# Side-chain choices in an antibody against a phage protein

The binder, an antibody Fv, covers a patch of strands and loops on a protein from an unclassified Caudoviricetes phage. This surface mixes hydrophobic side chains with polar and charged ones. All structures and binding effects described here are computed, not measured.

Target: MELKTEIIHTDDICMIVRSGDINTYLVMDQYQNELGTVKFQNGSPVNGVTGMTLEAMIATCIYRLDALNQGQFKCDHNDIALDGLKSALYALNNRAQDRKERGVYDTENA

Starting design: VH: QVQLLESGAELARPGASVKLSCKASGYTFTDGAYQWVRQRPGQGLEWIGAIEAKSGKTRYSQKFKGKATLTADTSSSTASMQLSSLASEDSAVYYCARVYKIDEYWGQGTSVTVSS VL: DIQMTQSPSSLSASLGGKVTITCKANQDIINRIAWYQHKPGKGPRLLIYYTDLLHSGISSRFSGSGSGRDYSFSISNLEPEDAATYYCLQFLKEPYTFGGGTKLEIK

The predicted pose of the binder on its target:
């Protein structure tokens, strides 16, 4: 299903623009210059890999924030954010495990 | 409200230089990037380059490297473009635009005429 | 450089009608296209960017669509003020490049 373009996030550094569906996100700076594109896996990877997983994105955020929290930027807010990210990854990994135990992992079946 | 006021028309001889200005008002000057575009007589629009007011970072179309020099002066809230070594093909209307996040606003244009 | 082929170069239409202008890029521009209105003696006016997002204050009579290399722009319920030249612009890669323009006359 094609969705209308939507600006989903703006901060002092960048903007995120969702392009066409829930799998493609344009990363722009605050002057409309391209910084990159985030693509999520569209459908079952049995039919080909087209992007990353939510789990991979969250794991990347955990690694980067943990690295920042080891130096001069260490703070209680980072600790809270890390706990949140780790809880999210744990939940998604459990969802993946539940699907494996039901024999639907890597399918389009719920 | 954002307003961009471009400098007045320029008449120049071949080989001279001119400096066009684009004065911003109504918003914080240093938040914006200032882009420059031209239209030669009877032709469409061409992108020249841009300057980020806060950092001073510039970007140029390869065609205009050495021809155009972009600057930004925070004390006067003015973005400027100097055109050097003018030739007849540099005769055009030059536009500036301010871009910041979802906002984009354009000046009214400055005519440059190069004649011998 | 990314080339933008805009068509038609000119067209004429009646009040209340609808027109459609197309731009084709020579490579995928990933929805990084904008549409401008330009009238003599005035600066360009941004109407639409990111393919189908209306810029602030722009009438919903203007619309855009497309993906990949093929993009369209339409004006519905034409008004006398719509007489202008319209340009597409890709802003994926520098140098940012405009289409050749479409001059619209209202009869």
């Amino acid at each position: 299903m094609e969705l209308k373009t939507e600006i989903i996030h703006t901060d002092d550094i960048c903007m995120i623009v969702r392009s066409g569906d829930i799998n493609t996100y344009l990363v722009m700076d605050q002057y409309q210059n391209e910084l990159g594109t985030v693509k999520f896996q569209n459908g079952s990877p049995v039919n080909g890999v087209t992007g990353m997983t939510l789990e991979a994105m969250i794991a990347t955020c955990i690694y980067r924030l943990d690295a920042l929290n080891q130096g001069q930027f260490k703070c209680d807010h980072n600790d809270i954010a890390l706990d949140g990210l780790k809880s999210a990854l744990y939940a998604l990994n459990n969802r993946a495990q539940d699907r494996k135990e039901r024999g639907v992992y890597d399918t389009e079946n719920a | 409200q954002v307003q961009l006021l471009e400098s007045g028309a320029e008449l120049a001889r071949p080989g001279a230089s001119v400096k066009l200005s684009c004065k911003a008002s109504g918003y914080t000057f240093t938040d914006g990037a200032y882009q420059w575009v031209r239209q030669r007589p009877g032709q469409g629009l061409e992108w020249i380059g841009a300057i980020e007011a806060k950092s001073g970072k510039t970007r140029y179309s390869q065609k205009f490297k050495g021809k155009a020099t972009l600057t930004a002066d925070t004390s006067s809230s003015t973005a400027s473009m100097q055109l050097s070594s003018l030739a007849s093909e540099d005769s055009a209307v030059y536009y500036c635009a301010r871009v910041y996040k979802i906002d984009e606003y354009w000046g009214q244009g400055t005519s440059v005429t190069v004649s011998s | 450089d990314i080339q933008m082929t805009q068509s038609p170069s000119s067209l004429s239409a009646s009040l209340g009608g609808k027109v459609t202008i197309t731009c084709k890029a020579n490579q995928d521009i990933i929805n990084r296209i904008a549409w401008y209105q330009h009238k003599p003696g005035k600066g360009p006016r941004l109407l639409i960017y990111y393919t189908d997002l209306l810029h602030s204050g722009i009438s919903s009579r203007f619309s855009g669509s497309g993906s990949g290399r093929d993009y369209s722009f339409s004006i519905s319920n034409l008004e006398p003020e719509d007489a202008a030249t319209y340009y597409c612009l890709q802003f994926l890669k520098e140098p940012y490049t405009f289409g050749g323009g479409t001059k619209l006359e209202i009869k």

Binder residues are marked HC (heavy chain) or LC (light chain) and numbered sequentially along each chain; unmarked residues belong to the target. Each round edits the template, the best design so far, which changes only when a variant beats it.

## Round 1

Which binds more strongly, HC G32->A or the template?

Neither; their predicted binding looks equivalent. Glycine and alanine both only graze Y31 from CDR-H1, so the added methyl seems to offer little.

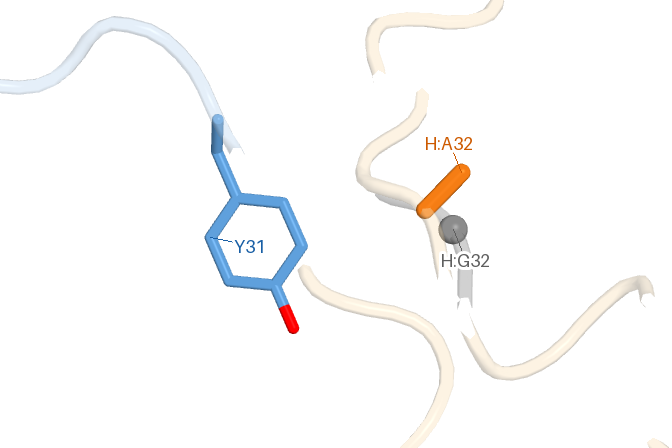
HC G32->A beside target Y31, with the old side chain gray, the new one orange and target residues blue. The close-ups each come from a single predicted structure, whose polar contacts are dashed; the text counts only contacts that most of the models share.

## Round 2

Does HC V99->A strengthen or weaken the complex?

It weakens it greatly in the prediction. This CDR-H3 valine packs against Y31 and Q32, whereas the alanine variant has no reliable pose. Removing two methyl groups probably leaves a gap against the target loop.

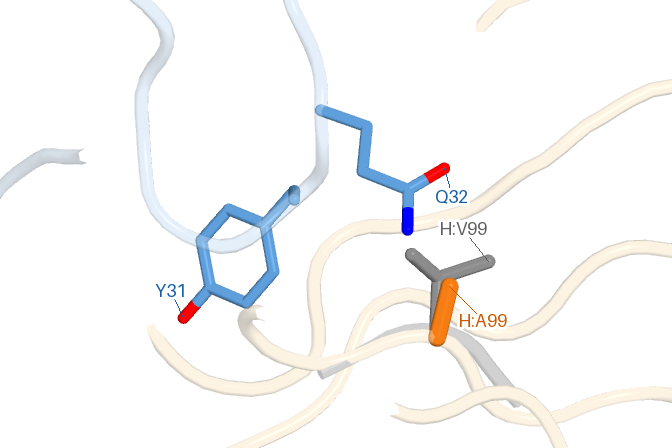
HC V99->A with target Y31 and Q32.

## Round 3

Would discarding the pair HC D31->W and LC L53->Y mean missing a better binder?

No, predicted binding is about the same. In CDR-L2, tyrosine extends leucine's contact with I7 to T5 and E6. In CDR-H1, tryptophan loses the backbone hydrogen bond to Y31 and finds no lasting partner. Gains and losses may cancel.

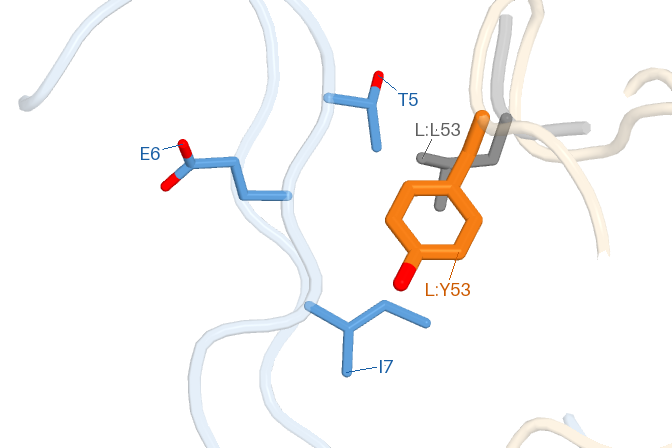
LC L53->Y with target T5, E6 and I7.

## Round 4

Is binding preserved with LC D52->S?

No, predicted binding is reduced. The CDR-L2 aspartate hydrogen-bonds to T5, while serine merely brushes K4 and T5. It may be too short to keep the bond, and it lacks a negative charge to complement K4.

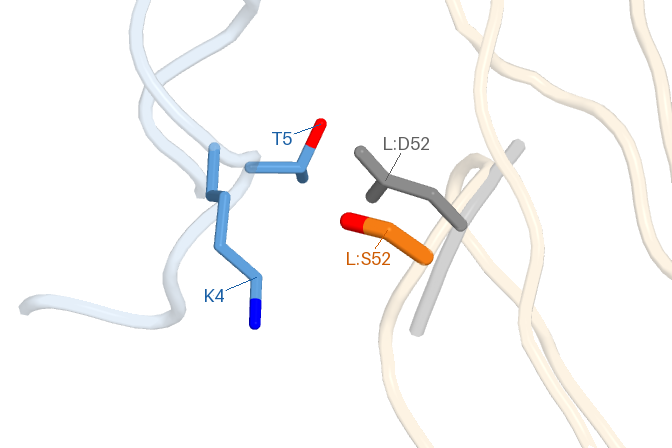
LC D52->S with target K4 and T5.

## Round 5

Would you expect HC E52->Q to destabilise the complex?

No, predicted stability stays about the same. Glutamine keeps this CDR-H2 position packed against Y31 and removes a negative charge near D29. That repulsion apparently costs little.

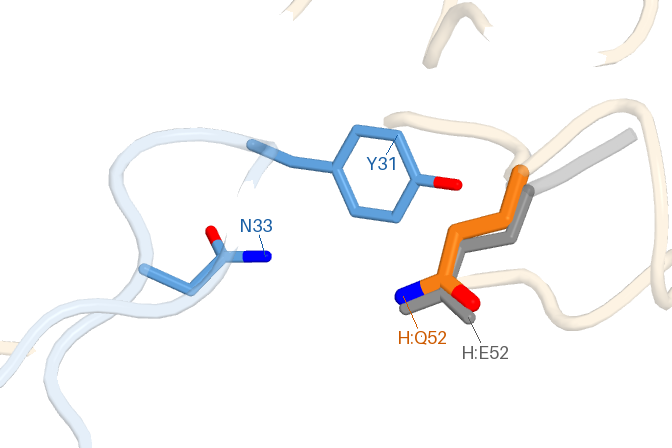
HC E52->Q with target Y31 and N33.

## Round 6

How does HC A33->I with LC F91->Y rank against the template?

The template is predicted to bind far more strongly. The CDR-H1 alanine rests on Y31, and the CDR-L3 phenylalanine on M28 and Q32. The variant cannot be placed with confidence. Both edits add bulk and may crowd the interface, but neither can be singled out.

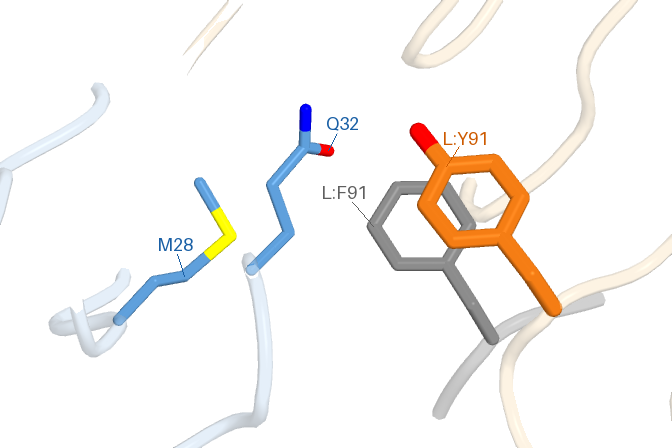
LC F91->Y with target M28 and Q32.

## Round 7

Do HC K101->R and LC I30->S together strengthen or weaken the complex?

They do neither, by prediction. In CDR-H3, arginine keeps lysine's contacts with T10, Q30 and Q32, adding a hydrogen bond to the D11 backbone and a salt bridge with D12. In CDR-L1, serine gives up isoleucine's faint touch on L26. Elsewhere, LC R32 loses packing on M28 and E34, and LC Y50 its hydrogen bond to Q32, perhaps offsetting the gains.

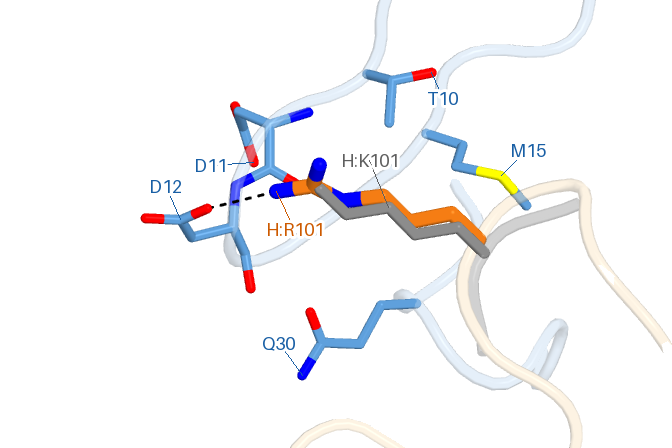
HC K101->R with target T10, D11, D12, M15 and Q30.

## Round 8

Would setting aside HC Y100->H with LC F91->Y mean losing a better binder?

No, predicted binding declines. The original rings pack on Q30 (HC Y100) and on M28 and Q32 (LC F91); the variant's pose is uncertain. LC F91->Y has now appeared in two weaker pairs, which makes its hydroxyl suspect without proving it responsible.

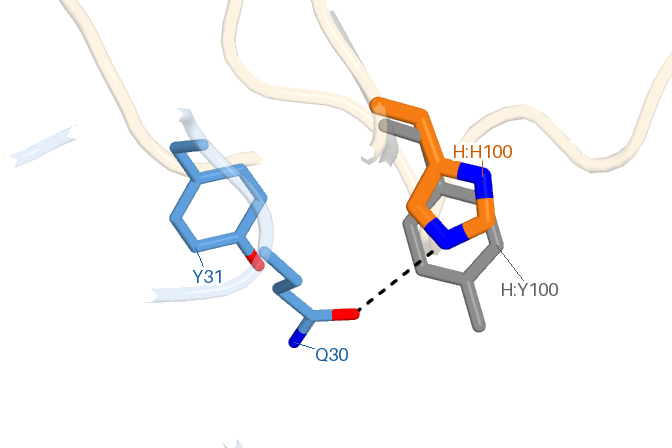
HC Y100->H with target Q30 and Y31.

## Round 9

Does binding survive LC F91->I?

Yes, predicted binding is essentially preserved. Isoleucine loses the ring's packing on M28 and Q32, and LC Y50 loses its bond to Q32, while HC I102 gains contact with M15. The ring appears dispensable, perhaps because neighbours compensate.

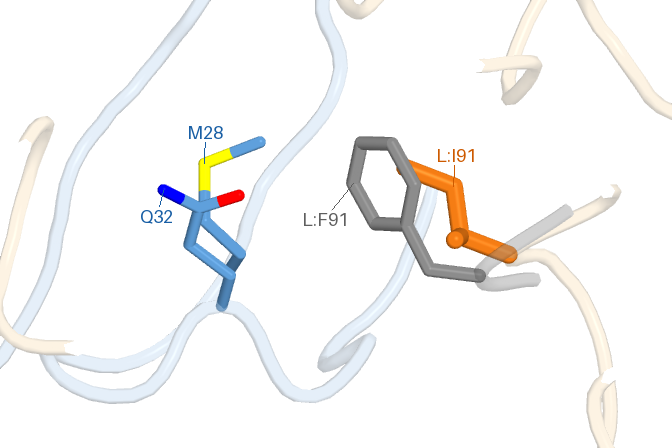
LC F91->I with target M28 and Q32.

## Round 10

Is LC D52->K likely to destabilise the complex?

Yes, the predicted loss is large. Aspartate's hydrogen bond to T5 gives way to an unresolved pose. A long, positive side chain plausibly fits badly beside K4 and cannot accept a hydrogen bond.

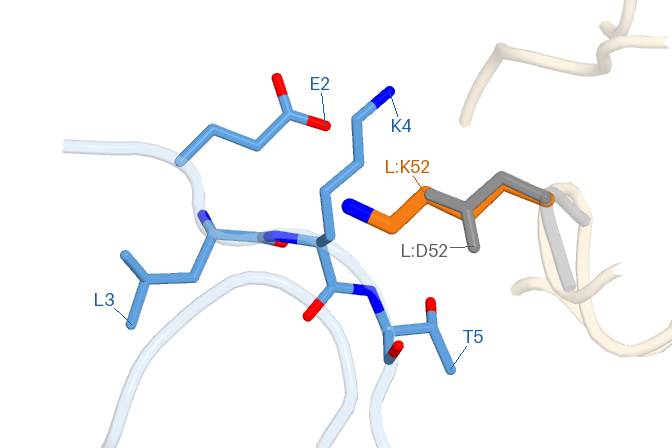
LC D52->K, laid onto the earlier design's pose, with target E2, L3, K4 and T5.

## Round 11

Which binds more strongly, HC Y100->I or the template?

The template does, in the prediction. Isoleucine still packs on Q30 from CDR-H3, but LC R32 and LC F91 lose contact with M28. Tyrosine's large ring may help seat the wider interface, consistent with the weaker histidine pair in round 8.

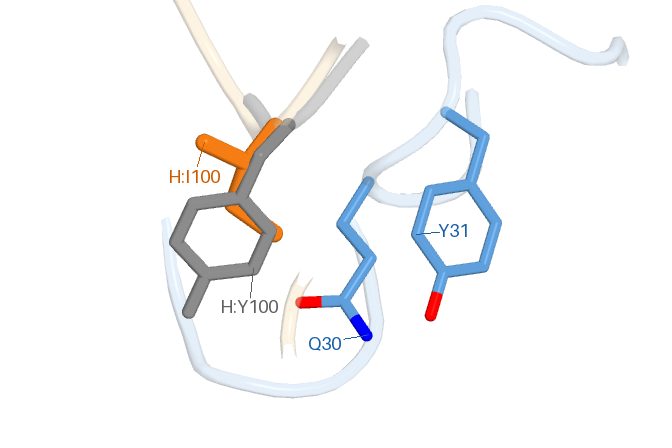
HC Y100->I with target Q30 and Y31.

## Round 12

Does LC D52->V tighten or loosen the complex?

It is predicted to loosen it greatly. Valine cannot make aspartate's side-chain hydrogen bond to T5, and no dependable pose emerges. Serine, lysine and valine all lack the carboxylate, suggesting that this group is what suits the site.

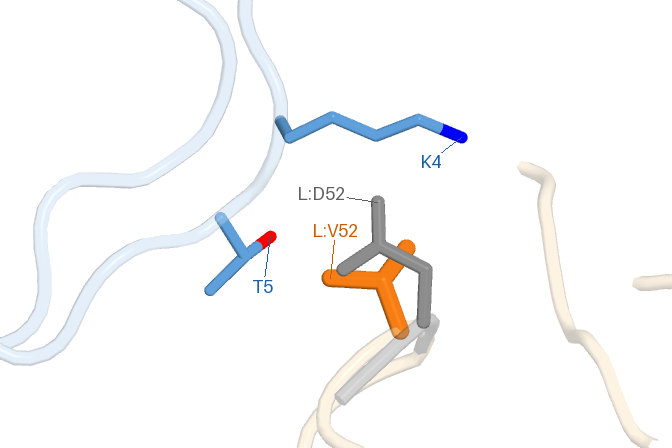
LC D52->V, laid onto the earlier design's pose, with target K4 and T5.

## Round 13

Would passing over LC I30->S on its own mean missing an improvement?

No, computed binding is about the same. Isoleucine only skims L26, and serine makes no steady contact. As in round 7, LC R32 loses packing on M28 and E34, here without evident cost.

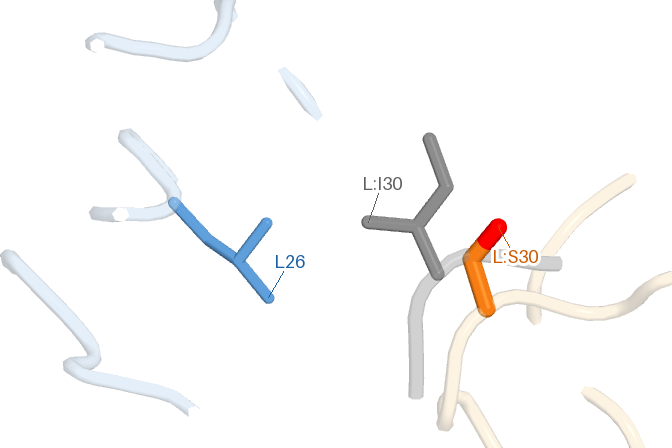
LC I30->S with target L26.

## Round 14

Is binding preserved with HC K101->R alone?

It is preserved and improved in the prediction, so this variant becomes the template. Arginine retains lysine's contacts, adds packing on M15 and Q30, and reaches the D11 backbone and the D12 carboxylate. Its broad guanidinium group probably suits this acidic loop. Round 7 shows no such gain, possibly because of the accompanying losses around LC R32 and LC Y50.

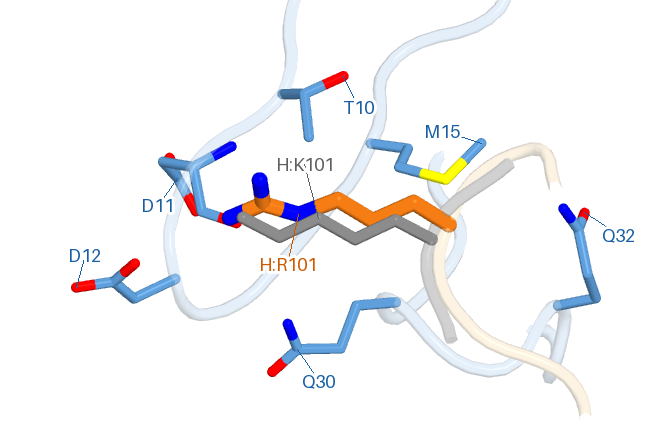
HC K101->R with target T10, D11, D12, M15, Q30 and Q32.

## Round 15

Would you expect LC Y49->N with LC Y96->W to destabilise the complex?

No, the model favors a more stable complex, and both edits join the template. At framework position LC 49, asparagine replaces packing on Q32 with a hydrogen bond to it. In CDR-L3, tryptophan trades tyrosine's hydrogen bond to N33 for packing on Q32. That glutamine thus has a new polar partner and a broad ring, though neither edit can be credited alone.

HC I102 and LC Y50 also gain contact with M15, while HC V99 loses its packing on Q32. HC R101 gains a hydrogen bond to Q30 but loses its bond to Q32 and its D12 salt bridge, so that bridge seems optional.

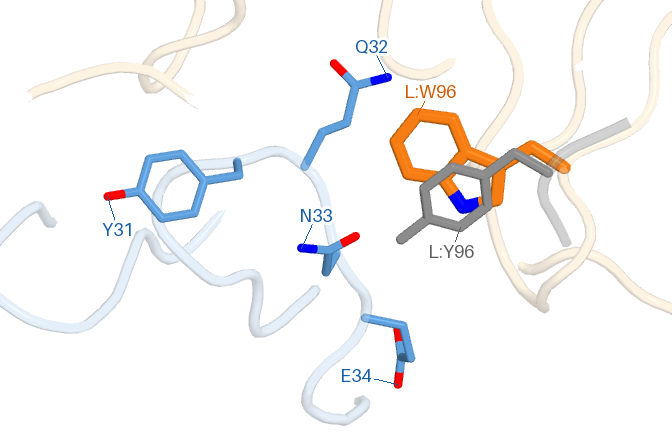
LC Y96->W with target Y31, Q32, N33 and E34.

## Round 16

How does LC N31->Y rank against the template?

The variant is predicted to bind more strongly and becomes the template. The CDR-L1 asparagine touches and hydrogen-bonds to S19, whereas tyrosine lies across S19, G20, T24 and L26. Covering these small or hydrophobic residues appears to be worth more than the lost bond.

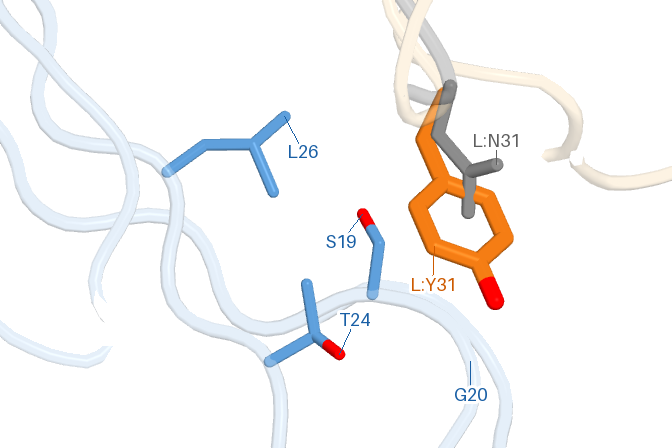
LC N31->Y with target S19, G20, T24 and L26.

## Round 17

Does HC D31->K strengthen or weaken the complex?

It does neither, by prediction, and the template stays. Aspartate now only grazes Y31, and lysine holds no steady contact. Charge probably matters little at this peripheral CDR-H1 position.

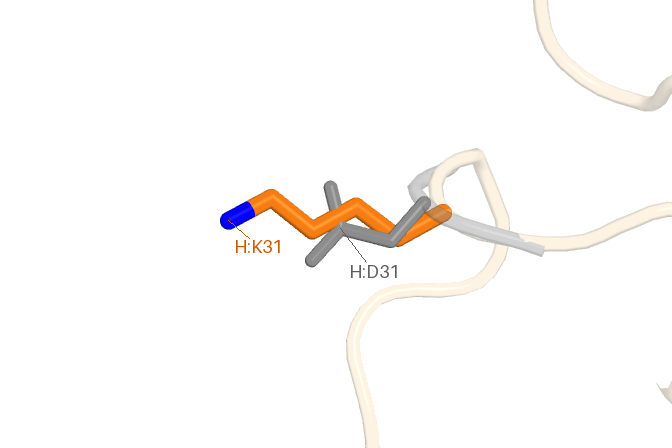
HC D31->K, with no target residue close enough to be drawn.

## What the target wants

The best design carries HC K101->R, LC Y49->N, LC Y96->W and LC N31->Y. It has a confidently modelled interface and is predicted to bind far better than the starting design.

Final design: VH: QVQLLESGAELARPGASVKLSCKASGYTFTDGAYQWVRQRPGQGLEWIGAIEAKSGKTRYSQKFKGKATLTADTSSSTASMQLSSLASEDSAVYYCARVYRIDEYWGQGTSVTVSS VL: DIQMTQSPSSLSASLGGKVTITCKANQDIIYRIAWYQHKPGKGPRLLINYTDLLHSGISSRFSGSGSGRDYSFSISNLEPEDAATYYCLQFLKEPWTFGGGTKLEIK

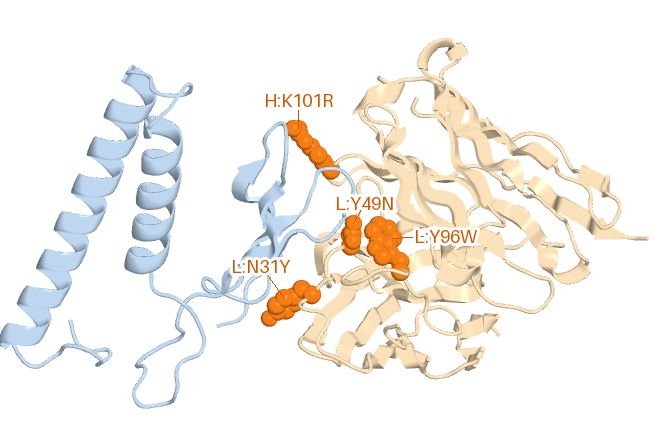
The final complex, with the target pale blue, the binder pale orange and side chains that differ from the start shown as orange spheres.

Around the target loop from Q30 to N33, the predictions favor valine at HC 99 against Y31, tyrosine at HC 100 against Q30, and arginine at HC 101 reaching toward T10 and D11. Around Q32, they favor asparagine at LC 49 together with tryptophan at LC 96.

Along the strands, they favor tyrosine at LC 31 over S19, T24 and L26, and aspartate at LC 52 beside K4 and T5. LC Y50 covers M15, V17, L26 and M28, and LC R32 forms a salt bridge with E34, although neither position is tested by an edit.

The edits tried at HC 31, HC 32, HC 52, LC 30 and LC 53 make little predicted difference, as does isoleucine at LC 91. The predictions argue against shrinking HC V99, replacing HC Y100, pairing LC F91->Y with HC A33->I or HC Y100->H, and giving up the carboxylate at LC 52, especially for a positive or hydrophobic side chain.